An aspartate in a loop of the target meets three binder residues at once, at a site that also holds several arginines. The target is a GNAT superfamily N-acetyltransferase from Rhizobium, and the starting design is an 87-residue minibinder. Nobody has measured binding here: every structure and outcome is a computed prediction.

Target sequence: MTIDIRMIRDRLPQQIADLESEARQEGYRHITRLIDEWSAGDVRFEGNGERLLGAYVDAVLAGVGGMTVEAAMSRALRMRRFYISPAMRGRGIGRMLALALLDHARSCCCIVTVHAGNDGAAKFWESLGFQANGQCGHTHRFDLHGSSFTPRSR

Starting binder: QESLSVDVEEEGERFRFTLRFEIPGLRLERSVRVPKSVSDNEAARAASELAKEVLRLAAAHVDNYTALRIKYALFDALERAFGLRRF

Co-folded model of the target and the binder:
């Protein structure tokens, strides 16, 4: 079993449709928005500091996650469109994907924000060292230059 | 000093989105009304068009980073209004 973190650019992988279907079945719309915004040319993660990553397990797209600029704070990036296939959870894939995004963010800014839409998401982000600190549209933040992270499985 | 905000108000069967952007030498306020019944795609188009109008008016005053902040302020407000409704 091989886990590969790849940058998504130029086009969305065709397998994103499987993640969209799974996300919608769980009641989430944010992968549909990723696809729609990409198709419209509105959000392709091409701005300063922006990045979209895919996590592949044996060539199967297991998850996605990205970063955009945080509108509410200067010099901050925001985790967006983070989703792991239910079948691939509990294997550390979400953690690897989030850590790759945080590693990217250290070269770009001081703070990363995220909106955790439920208790499970909140526990995931907190396990990575995010602190609850809700402001205007986000629930958690990570100080890239003042925090150390203790690994936990997810 | 820079300020950027988007207010969302419910007006019956519509949301009213108001973007306010202020920097030295420029103060902009623009609004759009969006029916609550529109599709996610139509709502995204309304947000995109408002962002384009604000950015066109601010073109001589903003860098690429600020332009992205304006865009995401609208998209975040749209997601709260249409996609993350509270009970």
């Amino acid at each position: 079993m091989t886990i590969d973190i790849r940058m998504i650019r130029d086009r969305l992988p065709q397998q994103i449709a499987d993640l969209e279907s799974e996300a919608r079945q769980e009641g989430y719309r944010h992968i549909t928005r990723l696809i729609d915004e990409w198709s419209a040319g509105d959000v392709r993660f091409e701005g300063n500091g922006e990045r979209l990553l895919g996590a592949y397990v044996d060539a199967v797209l297991a998850g996605v996650g990205g970063m955009t600029v945080e509108a509410a704070m200067s010099r901050a990036l925001r985790m967006r469109r983070f989703y792991i296939s239910p079948a691939m959870r509990g294997r550390g894939i979400g953690r690897m994907l989030a850590l790759a995004l945080l590693d990217h963010a250290r070269s770009c800014c001081c703070i990363v924000t995220v909106h955790a839409g439920n208790d499970g998401a909140a526990k995931f982000w907190e396990s990575l060292g995010f602190q609850a600190n809700g402001q205007c549209g986000h629930t958690h933040r990570f100080d890239l230059h003042g925090s150390s992270f203790t690994p936990r499985s997810r | 000093q820079e300020s950027l905000s988007v207010d969302v108000e419910e007006e019956g069967e519509r949301f009213r989105f108001t973007l306010r952007f202020e920097i030295p030498g420029l103060r902009l306020e623009r609004s759009v009304r969006v029916p609550k019944s529109v599709s996610d795609n139509e709502a995204a188009r309304a947000a995109s068009e408002l962002a384009k109008e604000v950015l066109r008016l601010a073109a001589a005053h903003v860098d690429n980073y600020t332009a992205l902040r304006i865009k995401y302020a609208l998209f975040d407000a749209l997601e709260r209004a249409f996609g993350l409704r509270r009970f």

That aspartate is target D42, which touches binder S48, K71 and F75. Most starting contacts come from the binder's second helix, which is followed by a short tail loop. Each mutant makes one swap in the parent sequence, meaning the best design so far.

Binder R85, in the tail, has no steady contact with the target. What is the call on R85E: keep, cut, or indifferent?

Result: Keep; predicted binding improves greatly, and the swap enters the parent sequence. E85 rests against target H115, while binder L68 loses its packing with target G47 and V69. Removing a positive charge probably helps the tail approach an arginine-rich surface.

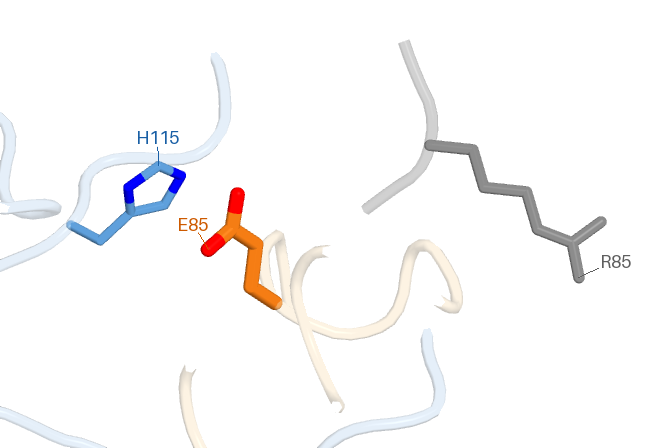
R85E beside target H115, with the old binder overlaid on the new pose, the old side chain gray, the new one orange and target residues blue. Each close-up shows one of several predicted models, with close polar atoms joined by dashes; only those that persist from model to model count as bonds in the text.

Binder L84, also in the tail, lies against target R29. Does L84F weaken or strengthen the modelled grip?

Result: Neither; the modelled grip is essentially unchanged, and L84 stays. The ring reaches both target R29 and R33, and binder N41 gains hydrogen bonds to target R33 and D36, but binder E79 loses its salt bridge to R33. Either hydrophobic side chain seems able to cover the arginine's carbon stem.

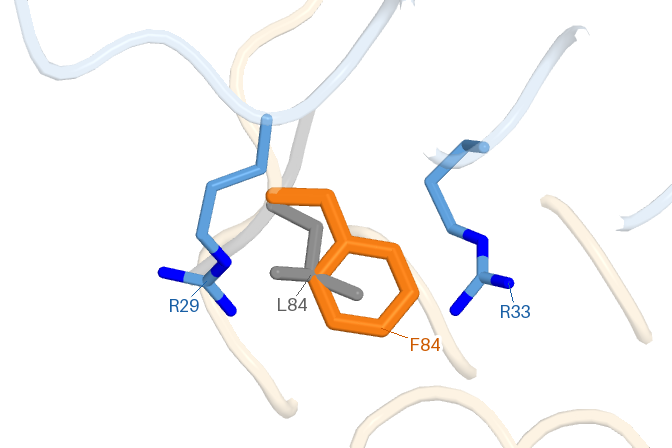
L84F with target R29 and R33.

The binder's last residue, F87, leans on target H30. Is the F87Y mutant predicted to be the better binder?

Result: No, it is predicted to be comparable, and the swap is set aside. Tyrosine keeps the H30 contact, while the bridge from binder E79 to target R33 is lost. The added hydroxyl apparently finds no useful partner.

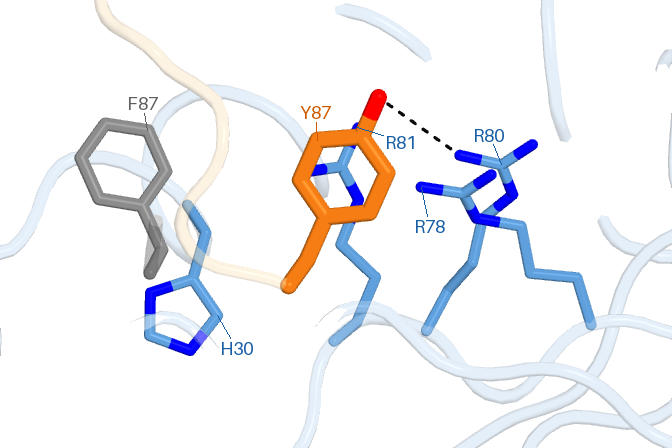
F87Y among target H30, R78, R80 and R81, with the old binder overlaid on the new pose.

F87D replaces that same ring on target H30 with a short acid. Does the binder become less sticky in the model?

Result: No, it is modelled as about equally sticky, and F87 stays. D87 sits against target R80 and makes a backbone-to-backbone hydrogen bond with target H115. The chain end seems able to trade one set of contacts for another.

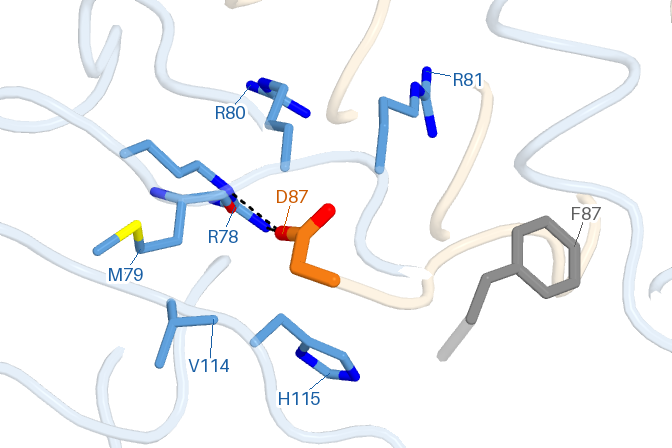
F87D near target R78, R80, R81 and H115, with the old binder overlaid on the new pose.

Binder R86, in the tail, only grazes target Y28, H115 and G117. Is R86T one to keep, one to cut, or indifferent?

Result: Indifferent; predicted binding is flat, and the parent sequence stands. Threonine just brushes target H30 and H115, and binder E79 loses its bridge to target R33. Simply removing the positive charge here appears to achieve little.

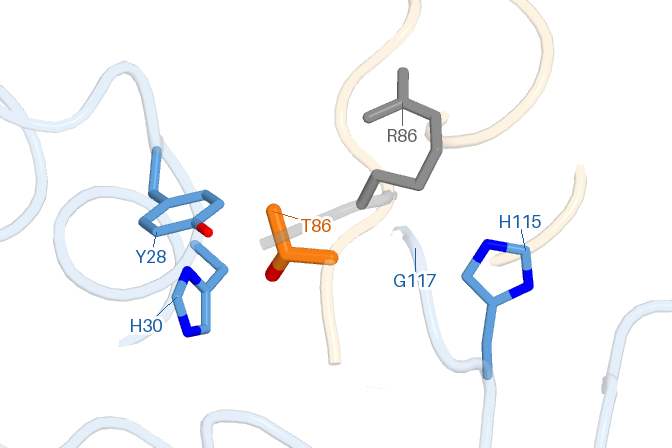
R86T with target Y28, H30, H115 and G117.

Binder R69, in the second helix, rests on target A71 and hydrogen-bonds to its backbone. Would R69P loosen or tighten the predicted hold?

Result: It loosens the predicted hold severely and is dropped. The mutant cannot be placed reliably on the target, so its contacts are unknown. Proline cannot supply arginine's side-chain hydrogen bond, and it probably also distorts the main binding helix.

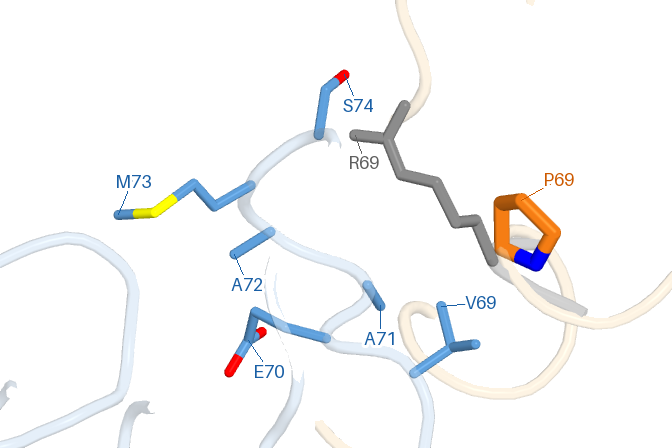
R69P overlaid on the parent's pose, beside target V69 through S74.

Binder F75, further along that helix, nestles against target D42 and V43. Is F75Y expected to make a better binder?

Result: No, it is predicted to be worse, and F75 stays. Tyrosine touches and hydrogen-bonds to D42 but leaves V43, and binder S48 loses its own bond to D42. A new salt bridge from binder K71 to D42 does not make up the difference. The hydroxyl may disturb an already close fit.

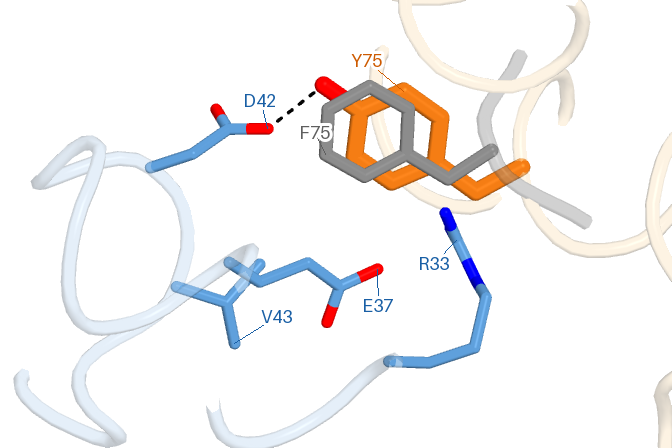
F75Y with target R33, E37, D42 and V43.

R86D puts an acid where the tail's arginine skims target Y28, H115 and G117. Is the binder predicted to become less sticky?

Result: No, it is predicted to be stickier, and R86D joins R85E in the parent sequence. D86 packs against target H30, R80 and R81, forms a salt bridge with R81 and hydrogen-bonds to that residue's backbone. Its own backbone bonds to target H115. Since threonine makes little difference here, the gain likely comes from what aspartate adds: a negative charge well placed among basic residues.

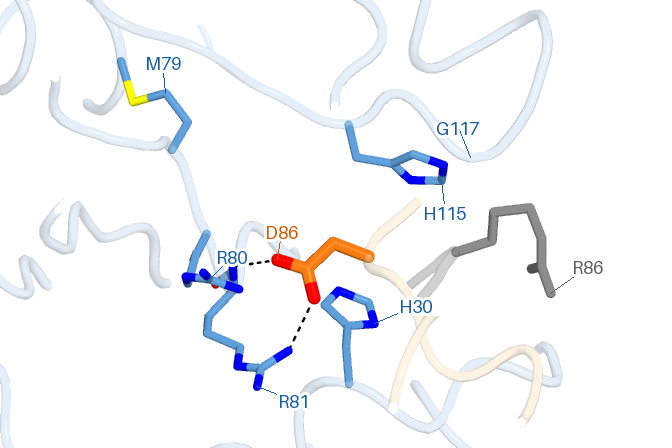
R86D among target H30, R80, R81 and H115.

Binder N41, in the first helix, hardly reaches target D36. What is the verdict on N41R: keep, cut, or indifferent?

Result: Indifferent; computed binding is level, and N41 stays. Arginine forms a salt bridge with D36, and binder F87 gains contacts with target F124 and W125. However, binder E85 lets go of target H115, and binder D86 loses its packing with target R81. The gains and losses may cancel.

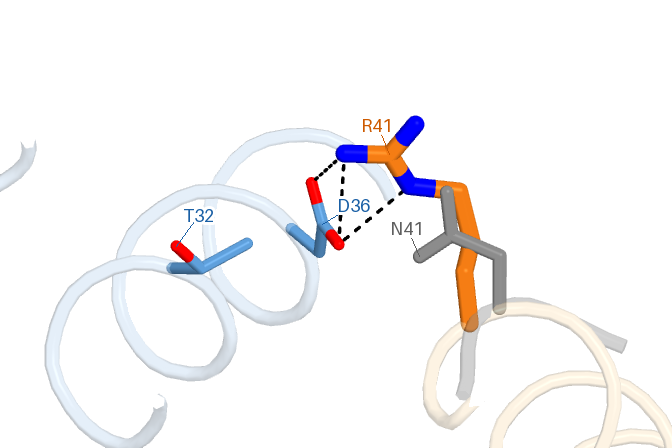
N41R with target T32 and D36.

Binder A44, in the same helix, has only a glancing contact with target R33. Does A44G weaken or strengthen the computed grip?

Result: It strengthens the computed grip, and the parent sequence becomes A44G/R85E/R86D. Glycine also scarcely meets R33, but binder N41 gains a hydrogen bond to target D36. Losing the methyl group may let the helix settle better, although glycine's own contacts do not explain the gain.

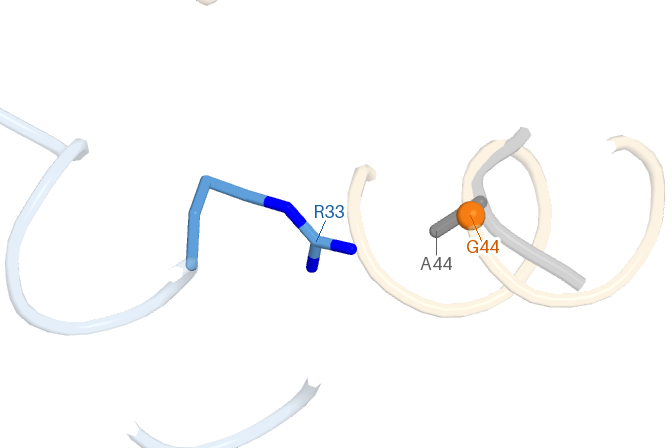
A44G beside target R33.

In the tail, binder L84 now lies across target R29 and R33. Is the L84K mutant predicted to bind better?

Result: No, it is predicted to be far worse, and L84 stays. Lysine finds no steady contact. Binder N41 loses its bond to target D36, and binder D76 and E79 lose salt bridges to target R78 and R80, respectively. Given that phenylalanine is tolerated, the likely trouble is a positive charge replacing a hydrophobic group beside two arginines.

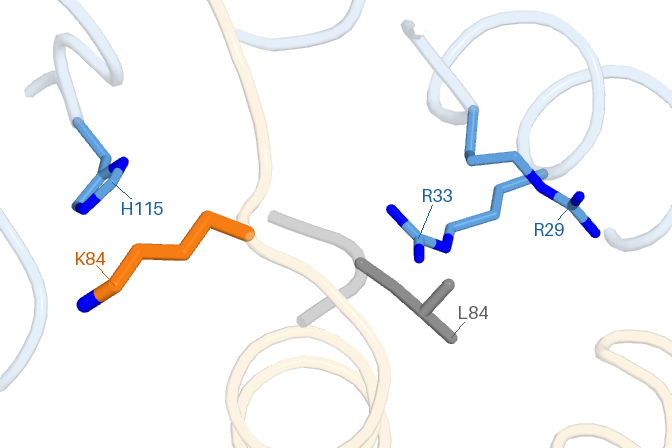
L84K with target R29, R33 and H115.

Binder Y65, in the second helix, sits on target V69 and hydrogen-bonds to the backbone of target R75. With Y65F, is the modelled binder less sticky?

Result: Yes, it is modelled as less sticky, so Y65 is retained. The ring still meets V69, as binder L68 now does, but the bond to R75 is gone, along with that from binder N41 to target D36. The tyrosine hydroxyl probably helps pin this end of the helix.

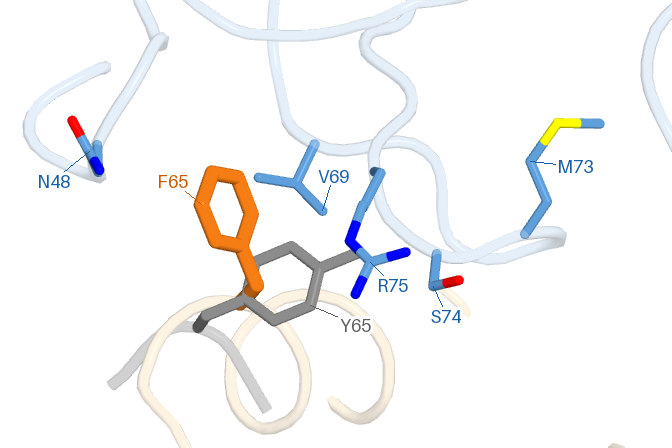
Y65F with target N48, V69, M73, S74 and R75.

Binder D40, in the first helix, lies against target R29 and forms a salt bridge with it. How should D40E be called: keep, cut, or indifferent?

Result: Cut; predicted binding worsens. Glutamate still touches R29, but its bridge moves to target R33. Binder E79 and E85 also gain bonds to R33, while binder G83 and L84 lose their contacts with R29, and E85 leaves target H115. The charge is the same, so the extra length seems to redirect the network.

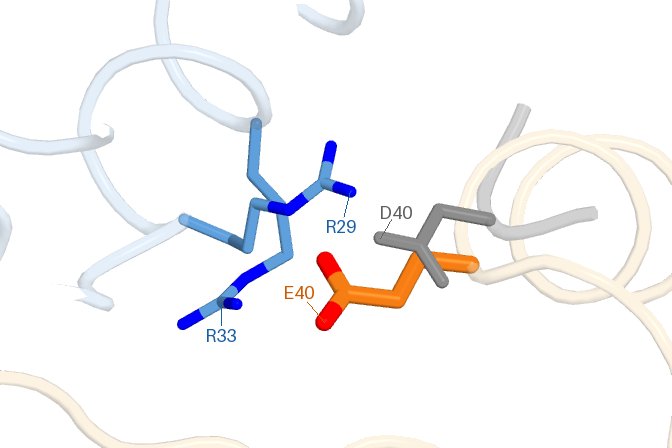
D40E with target R29 and R33.

In the tail, binder E85 rests against target H115. Is E85H expected to weaken or strengthen the grip?

Result: Neither; the expected grip is much the same, and E85 stays. Histidine only brushes target H30, H115 and G117, while binder F87 shifts from target Y28 to target F82, A121 and F124. This suggests that R85E helps mainly by removing arginine, though D86 may now make a second acid less important.

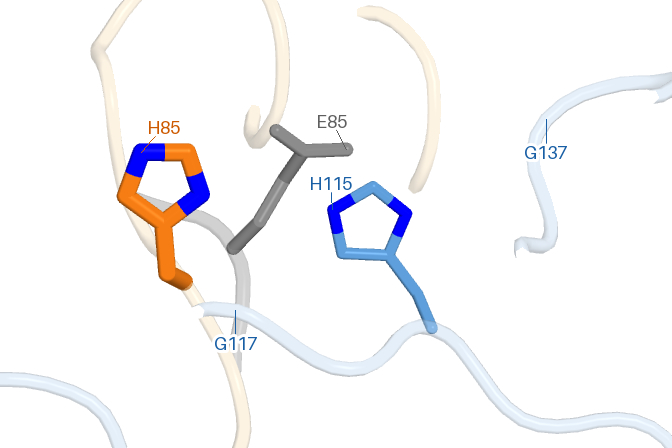
E85H with target H115, G117 and G137.

Binder L68, in the second helix, makes only faint contact with target G47, E50 and V69. Is L68P predicted to give the better binder?

Result: No, it is predicted to be worse and is dropped. Proline packs against V69, but binder Y65 gives up target V69 and R75 for target N48. Proline lacks the backbone hydrogen that a helix needs, so it may bend this stretch and displace its neighbours.

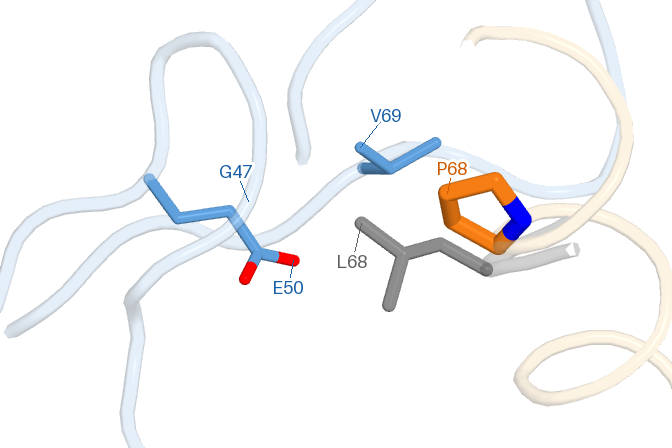
L68P with target G47, E50 and V69.

Binder F82, at the end of the second helix, just grazes target R29. Does F82N leave the binder less sticky in the prediction?

Result: Yes, it is predicted to be much less sticky, and phenylalanine stays. Asparagine skims target R29 and R33, while binder E85 and F87 lose target H115 and Y28, respectively. The direct contacts hardly explain so large a drop; the ring may support the binder's own fold and position the tail.

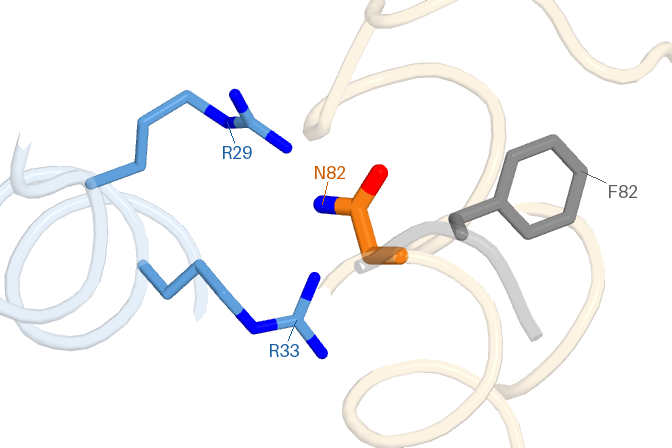
Binder swap F82N with target R29 and R33.

F75W enlarges the second-helix ring that sits against target D42 and V43. Keep, cut, or indifferent?

Result: Cut; predicted binding worsens greatly. Tryptophan lies against target E37 instead, and binder G83 and F87 lose their contacts with target R29 and Y28, respectively. Taken with F75Y, this suggests a spot that fits phenylalanine and little more.

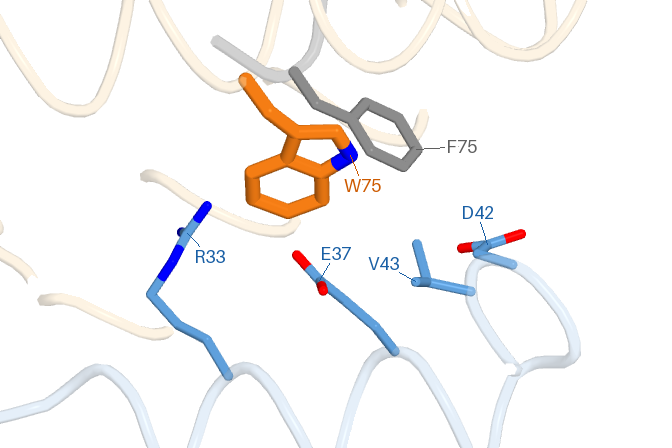
F75W with target R33, E37, D42 and V43.

The best design overall is A44G/R85E/R86D, which is predicted to bind far better than the start and has a confidently modelled interface.

Final binder: QESLSVDVEEEGERFRFTLRFEIPGLRLERSVRVPKSVSDNEAGRAASELAKEVLRLAAAHVDNYTALRIKYALFDALERAFGLEDF

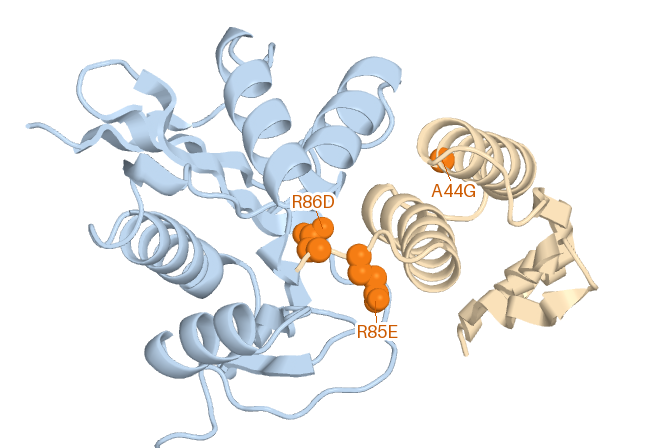
The whole final complex, with the target pale blue, the binder pale orange and the positions changed by A44G/R85E/R86D shown as orange spheres.

What does this target want from a binder? The predictions favor an unbroken second helix, with Y65 and R69 hydrogen-bonding to the target backbone, Y72 bonding to target E50, and phenylalanine at 75 against target D42 and V43. Binder S48 and K71 add hydrogen bonds to D42. They also favor acids facing the arginines: a short aspartate at binder 40 for target R29, and binder D76, E79 and D86 for the cluster of target R78, R80 and R81. The binder fares best with glycine at 44, phenylalanine at 82 and a hydrophobic residue at 84, while 41 and 87 tolerate the swaps tried.

The predictions argue against proline in the second helix, a larger ring at 75, losing the hydroxyl at 65, a longer acid at 40, asparagine at 82, and lysine at 84 or arginine at 85.